# A minibinder against a Thermotogota phosphoesterase

The starting design was an 88-residue minibinder that met its target, a Thermotogota phosphoesterase, mainly through its second helix. All structures and outcomes described here were computed, and none was measured in the laboratory.

Target sequence: MWLVMADSHDNLENLEKAVRIAEERRASVIFHCGDIVSPFAARILAGFSGELYVVFGNNDGEVLGLKSILGDAIRKGPYEVVVSGKKVMLMHEPISFNRLKDLDYVFYGHTHEFDIFEEEKPFILNPGESCGYLSDNATCVLLDEETGEFELVEL

Starting design: MKIKIEYEYDKEKGIIDVKTTADVDGIEMTVEEEAKVKNDKEADKYILEITDEVLDELLKEESDRLSKESIKQIPRLKVKLNNAIYNN

Predicted complex (target, then binder):
């Protein structure tokens, strides 16, 4: 079970809810597709008990502060990682899709809109905005990484 | 989104020249390249590869100028192209 989120934009309350949901649902991993913004938000993410994978978004200007708190968990995208035997590419903007062969998942953010493409591999997911500032819904996604079954969660 | 593919294939010499132009949100990107190919299957694969390359370059160089709909649709098309290239 993975939690996938993006575009939290210093909505600390929603970010705390997402981390709490991840803990309660026994998610092994949180993926954050960028636009966290402040070190305060980063500290909330760093409190997650499982594995954390984060990419910088276009609004993540506090680079040194974010890197100091999140360490190796945050990187510049595209960020390719193998988690539970699945090949994942994590990006904020979907700006490099070279070598899509053998990827299982692509997670991206930036648009603040939920998007899912599961008809062919890789499974492409934008979890929507966790902040809820630009859309009617603040969201994240719970994903069964073995089956690809997902749940869109309102925050 | 409009994608224009122009190609010339000399089957006797095994040479194909491909020019693909994508026009997305008023942004135009063109890639033109020539290759040696052994047969029609390799020629078809190369045409798809050049098309995939122009879309990748568009995402890479112009993503901040693309609409939200294009940012959603281009990756889907690239997935389909990559699968067609490698799952023949």
């Amino acid at each position: 079970m993975w939690l996938v989120m993006a575009d939290s934009h210093d909505n600390l309350e929603n970010l705390e809810k997402a981390v709490r949901i991840a803990e309660e649902r026994r998610a092994s991993v949180i993926f954050h597709c960028g636009d966290i913004v402040s070190p305060f938000a980063a500290r909330i993410l760093a409190g997650f008990s499982g594995e954390l994978y984060v990419v910088f978004g276009n609004n993540d200007g506090e680079v040194l502060g974010l890197k100091s708190i999140l360490g190796d968990a945050i990187r510049k995208g595209p960020y390719e990682v193998v988690v539970s035997g699945k090949k994942v590419m994590l990006m904020h903007e979907p700006i490099s899709f070279n070598r899509l062969k053998d990827l299982d998942y692509v997670f991206y953010g930036h648009t603040h809109e939920f998007d899912i493409f599961e008809e062919e591999k890789p499974f492409i997911l934008n979890p929507g905005e966790s902040c809820g500032y630009l859309s009617d819904n603040a969201t994240c996604v719970l994903l069964d990484e073995e089956t690809g079954e997902f749940e869109l969660v309102e925050l | 989104m409009k994608i224009k593919i122009e190609y010339e294939y000399d089957k006797e010499k095994g040479i194909i020249d491909v020019k693909t132009t994508a026009d997305v949100d008023g942004i135009e990107m063109t890639v033109e390249e020539e290759a040696k190919v052994k047969n029609d299957k390799e020629a078809d694969k190369y045409i798809l590869e050049i098309t995939d390359e122009v879309l990748d370059e568009l995402l890479k160089e112009e993503s901040d100028r693309l609409s939200k709909e294009s940012i959603k649709q281009i990756p889907r098309l690239k997935v389909k192209l990559n699968n067609a290239i490698y799952n023949n």

Helix 2 lay across target loops and strands, from binder Lys68 at target Thr111 to binder Tyr86 at target Lys101. Between them, binder Pro75 and Val79 covered nonpolar residues, including target Phe97 and Phe117. Binder Arg76 formed a salt bridge with target Asp115, and binder Asn83 hydrogen-bonded to target Glu120. From helix 1, Leu59 rested on target Ile95.

Each design made one binder replacement in the incumbent, the best design so far, and was compared with it.

## The edges of the interface

The first replacement was Lys68 to Val. The lysine had packed against target Thr111 and Glu113 and hydrogen-bonded to the Thr111 backbone. Predicted affinity held about level, and the starting design stayed. Valine kept the packing without the hydrogen bond, suggesting that this bond was dispensable. Binder Asn83 also lost its bond to the target Lys121 backbone.

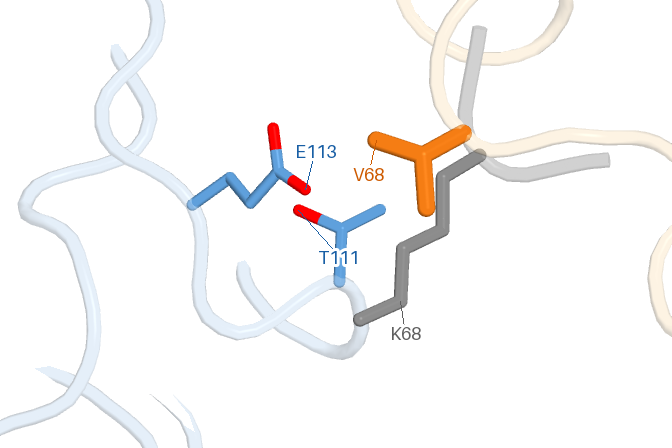
Lys68 to Val beside target Thr111 and Glu113, with the old side chain gray, the new one orange and target residues blue. Here and below, any dashes link polar atoms that lie close in one sampled model; some don't hold up in repeat predictions, and the text doesn't count them.

Ser63 to Tyr put a large aromatic ring on helix 1, where serine had only grazed target Glu93 and Ile95. This was predicted to impair binding severely and was dropped. No reliable pose emerged, so contacts could not explain why the ring fared poorly in this background.

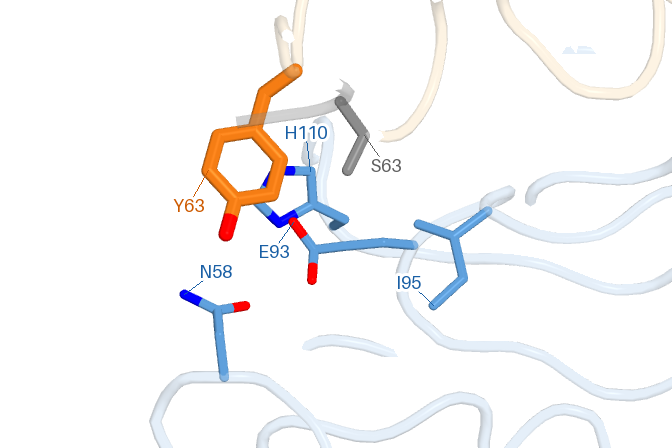
Ser63 to Tyr, overlaid on the earlier pose, near target Glu93, Ile95 and His110.

Tyr86 to Ser changed the residue lying against target Lys101. Predicted affinity fell steeply, and tyrosine stayed. The variant had no trustworthy placement. A ring can cover the hydrocarbon stem of a lysine, and serine was probably too small to do so.

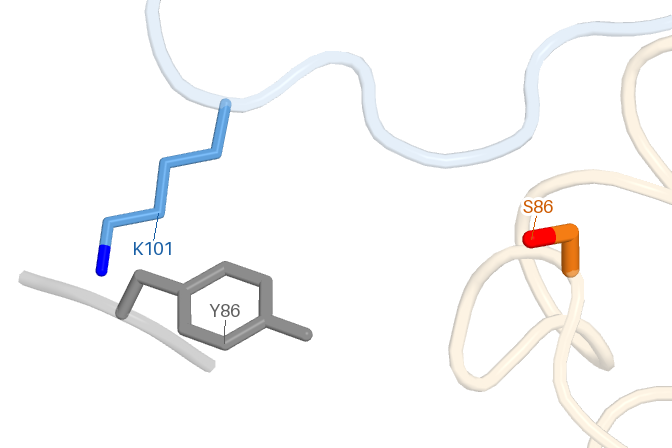
Tyr86 to Ser, overlaid on the earlier pose, beside target Lys101.

Asp56 to Asn removed a negative charge that had lightly brushed target Ser96, Phe97 and Asn98. The replacement was predicted to diminish binding greatly and was discarded. The complex became uncertain, a result those faint contacts did not account for.

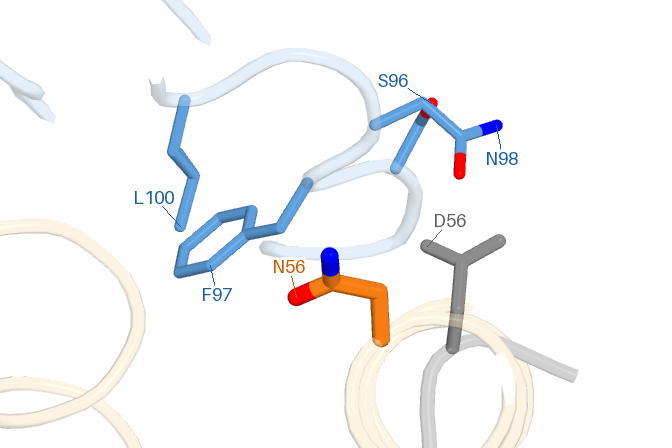
Asp56 to Asn, overlaid on the earlier pose, near target Ser96, Phe97 and Asn98.

## Along helix 2

Pro75 had sat against target Pro94 and Phe97, and the next design changed Pro75 to Lys. Predicted affinity dropped sharply, so proline remained. No dependable pose was found, plausibly because burying a charge on this largely nonpolar patch was costly.

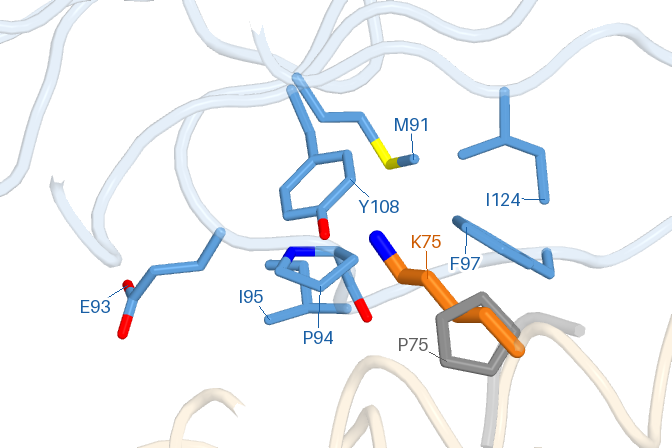
Pro75 to Lys, overlaid on the earlier pose, among target Pro94, Phe97, Tyr108 and Ile124.

Lys72 to Leu placed a nonpolar side chain where lysine had leaned on target Asp115. It was predicted to impair binding heavily and was set aside. Although the variant could not be positioned reliably, the acidic surface around target Glu113 and Asp115 probably preferred a positive neighbor.

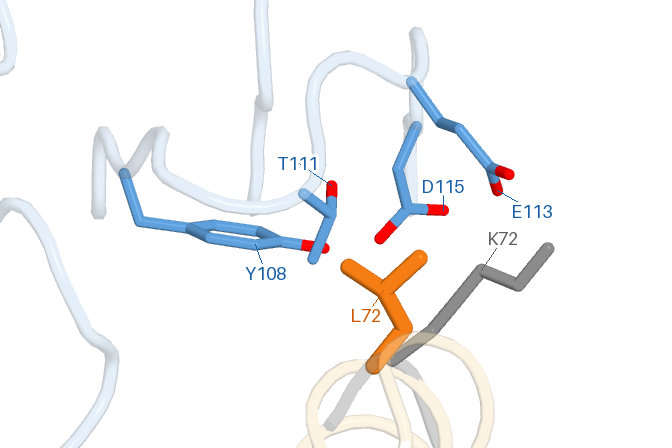
Lys72 to Leu, overlaid on the earlier pose, near target Glu113 and Asp115.

Lys80 to Ile altered a residue that had packed against target Phe117. Predicted affinity fell, and the incumbent stood. The binding arrangement was again uncertain. Isoleucine, branched close to the backbone, may have suited the helix less well, or lacked the favorable charge near target Glu120.

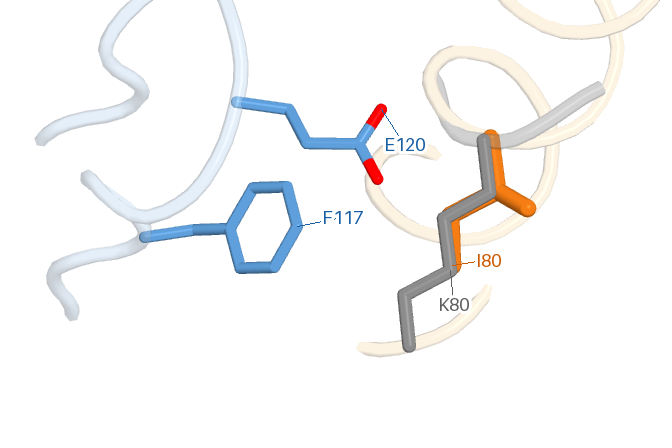
Lys80 to Ile beside target Phe117 and Glu120.

Lys68 to Arg kept the positive charge at the position touching target Thr111 and Glu113. Binding was predicted to stay much the same, and lysine was retained. Arginine only skimmed those residues and target Leu134, while binder Lys80 lost contact with target Phe117. Together with the valine result, this suggested a tolerant position.

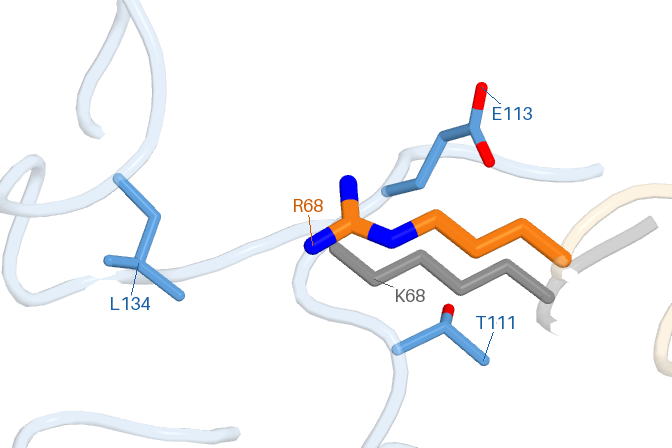
Lys68 to Arg near target Thr111, Glu113 and Leu134.

Val79 to Trp enlarged the side chain nestled among target Phe117, Pro122 and Ile124. The predicted loss of affinity was large, and valine stayed. No convincing complex formed, most likely because the indole ring was too bulky for the space valine had filled.

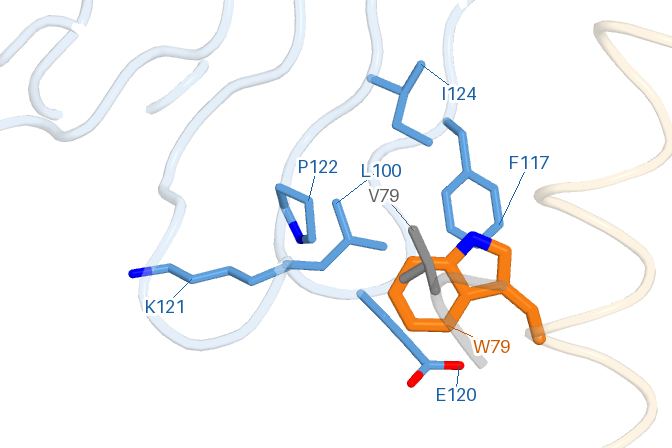
Val79 to Trp, overlaid on the earlier pose, among target Phe117, Pro122 and Ile124.

## Strand 2 and the middle of the interface

Ile16 to Val shortened a residue in binder strand 2 that had no consistent contact with the target. Predicted affinity scarcely moved, and the replacement was not kept. Valine likewise stayed clear of the target. Elsewhere, binder Lys68 gained a salt bridge to target Glu113, and binder Lys80 left target Phe117.

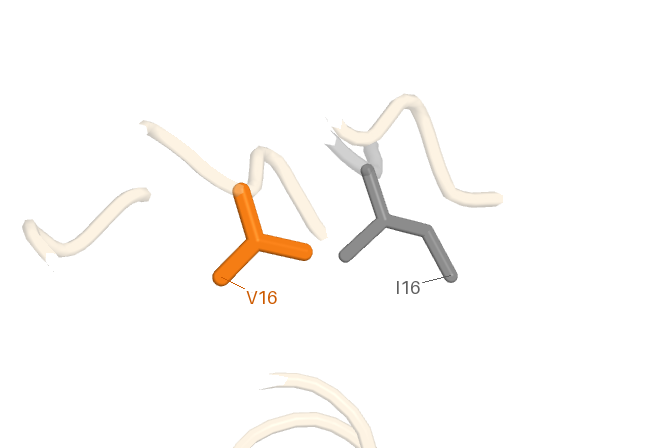
Ile16 to Val, with no target residue close enough to be drawn.

Pro75 to Ile revisited the position over target Pro94 and Phe97. It was predicted to boost binding, and this design became the incumbent. Isoleucine kept Phe97 and gave up Pro94, reaching target Tyr108 and Ile124 instead. It probably filled the nonpolar patch better without lysine's charge, and removing proline may also have steadied the helix.

Nearby, binder Lys72 gained packing against target Glu113. Binder Ile71, Val79 and Lys80 lost their contacts with target Thr111, Pro122 and Phe117, respectively.

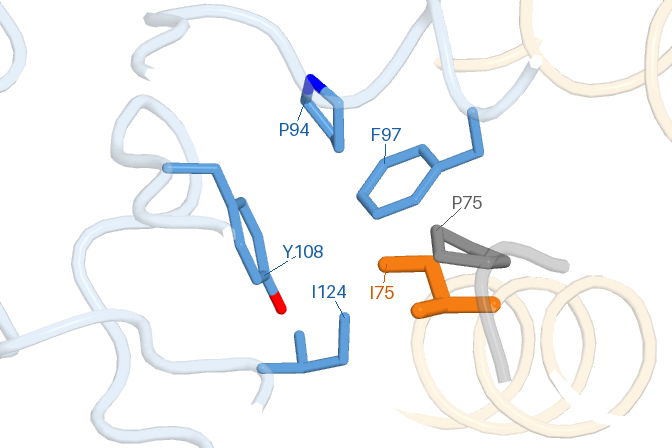
Pro75 to Ile among target Pro94, Phe97, Tyr108 and Ile124.

## Facing the target's loops

With Ile75 in place, Asp56 to Thr changed a residue that just reached target Ile95, Phe97 and Asn98. Predicted affinity was essentially unchanged, so aspartate stayed. Threonine merely brushed Asn98. The negative charge was evidently unnecessary in this background, leaving the earlier asparagine result unexplained.

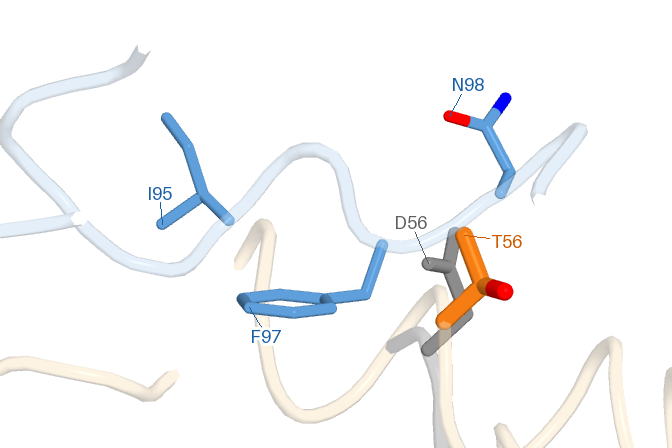
Asp56 to Thr near target Ile95, Phe97 and Asn98.

Asp64 to Lys reversed a charge in marginal contact with target His110. This was predicted neither to improve nor to impair binding appreciably, and it was not adopted. Lysine made no lasting contact with the target.

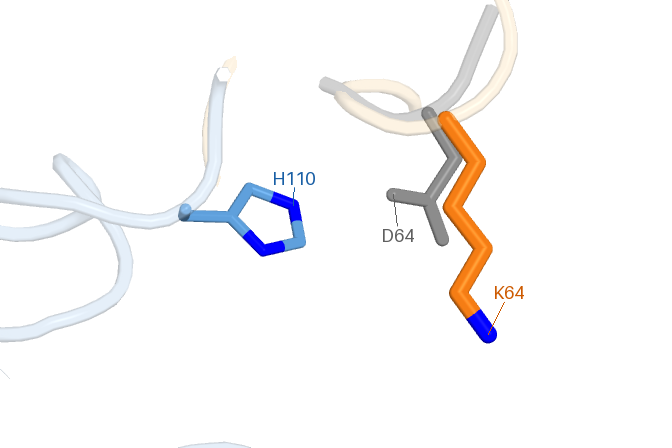
Asp64 to Lys near target His110.

Asp64 to Val made the same position, beside target His110, nonpolar. Predicted affinity again held steady, as did the incumbent. Valine also had no consistent target contact, so position 64 appeared to contribute little at this stage.

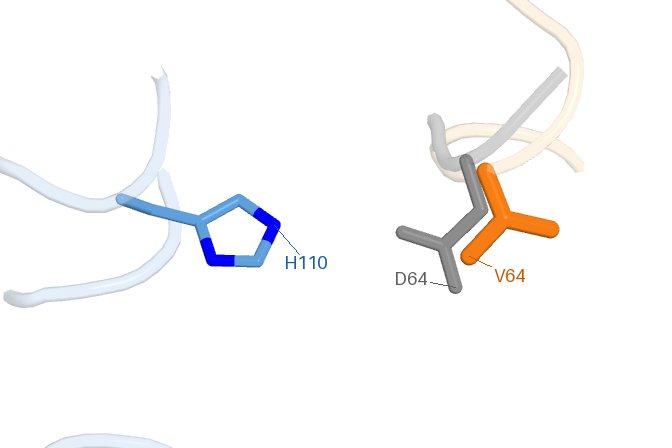
Asp64 to Val near target His110.

On helix 2, Asn82 to Gln lengthened an amide side chain that had packed against target Leu100. Predicted affinity rose, and the replacement was carried forward. Glutamine kept that packing and added hydrogen bonds to the backbone of target Phe97 and Leu100. Its extra methylene apparently brought the amide within reach of the loop.

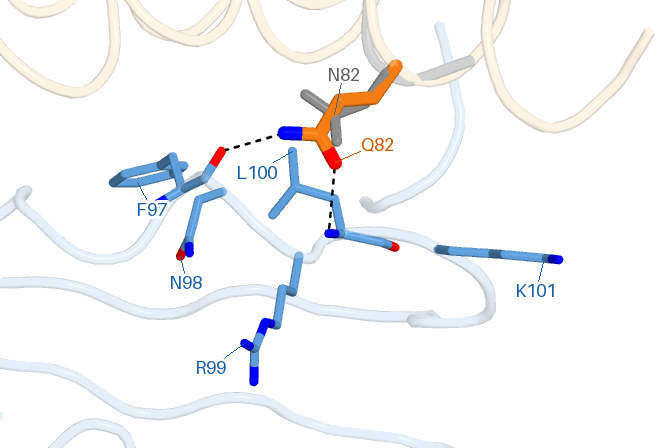
Asn82 to Gln beside the target loop from Phe97 to Lys101.

Ser63 to Lys was made in the incumbent carrying Ile75 and Gln82, where serine only grazed target Ile95. Binding was predicted to remain about the same, so serine stayed. Lysine packed against target Glu93 and Ile95 and formed a salt bridge with Glu93, but binder Leu59 lost contact with target Phe97. That loss, or the cost of stripping water from the charges, may have offset the gains.

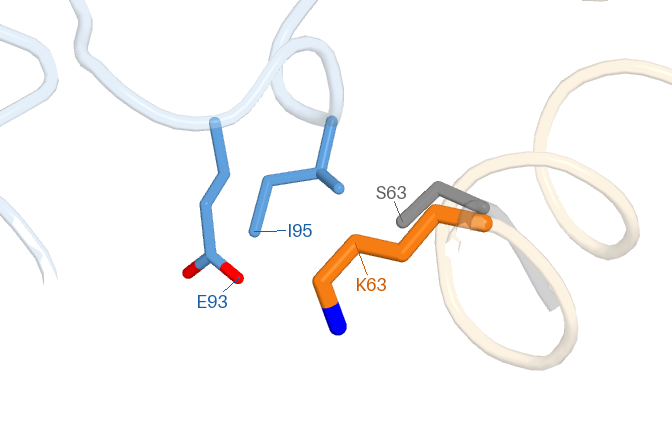
Ser63 to Lys beside target Glu93 and Ile95.

Ser63 to Tyr was then made in that same incumbent, again replacing serine's light touch on target Ile95. It was predicted to improve binding and was kept. The ring lay against target Glu93, Pro94, Ile95 and His110, probably covering surface that serine had left open. The same replacement had been strongly unfavorable in the starting design. Ile75 and Gln82 may have settled the helices into a position that accommodated it, but their roles were not separated.

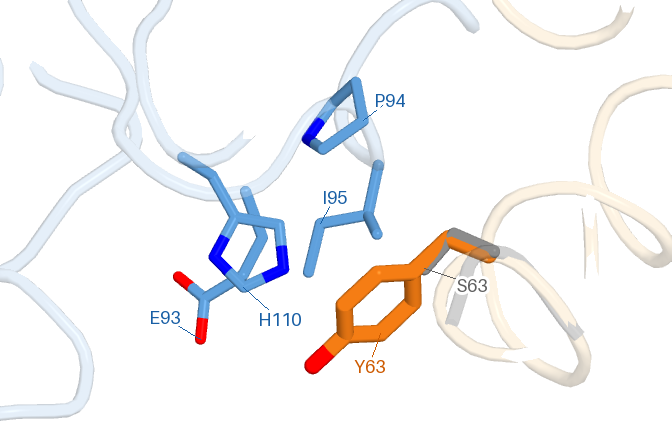
Ser63 to Tyr among target Glu93, Pro94, Ile95 and His110.

## The assembled interface

The best design combined Pro75 to Ile, Asn82 to Gln and Ser63 to Tyr. Its predicted binding was far stronger than that of the starting design, and its interface was modelled with confidence.

Final design: MKIKIEYEYDKEKGIIDVKTTADVDGIEMTVEEEAKVKNDKEADKYILEITDEVLDELLKEEYDRLSKESIKQIIRLKVKLQNAIYNN

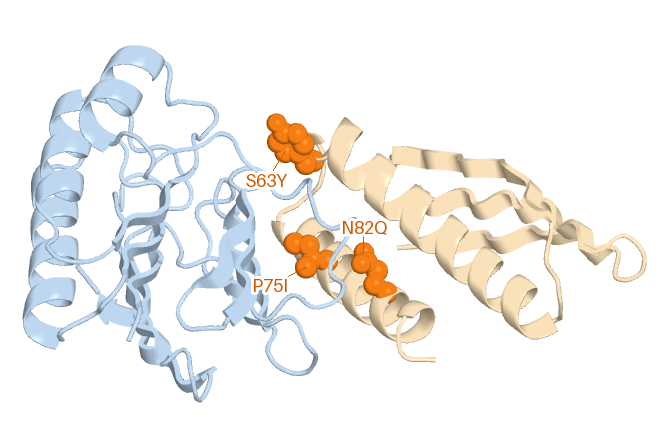
The whole final complex, with the target pale blue, the binder pale orange and side chains that differ from the start as orange spheres.

## What this target wants from a binder

The predictions favored a helix with moderately sized nonpolar side chains at its center: Ile75 against target Phe97, Tyr108 and Ile124, and Val79 against target Phe117 and Ile124. Lysine at 75 and tryptophan at 79 were strongly disfavored.

Around that center, they favored a positive side chain at 72 facing target Glu113 and Asp115, an amide at 82 long enough to reach the loop backbone, and a ring at 86 over target Lys101. Binder Arg76 and Asn83 supplied polar contacts to target Asp115 and Glu120, although neither was varied. Leucine at 72, isoleucine at 80, serine at 86 and asparagine at 56 all lowered predicted affinity in the starting design.

Binder positions 16, 64 and 68 tolerated the replacements tried. Tyrosine at 63 was favored only once Ile75 and Gln82 were present, so a replacement at the edge of this interface may deserve another look after the center has changed.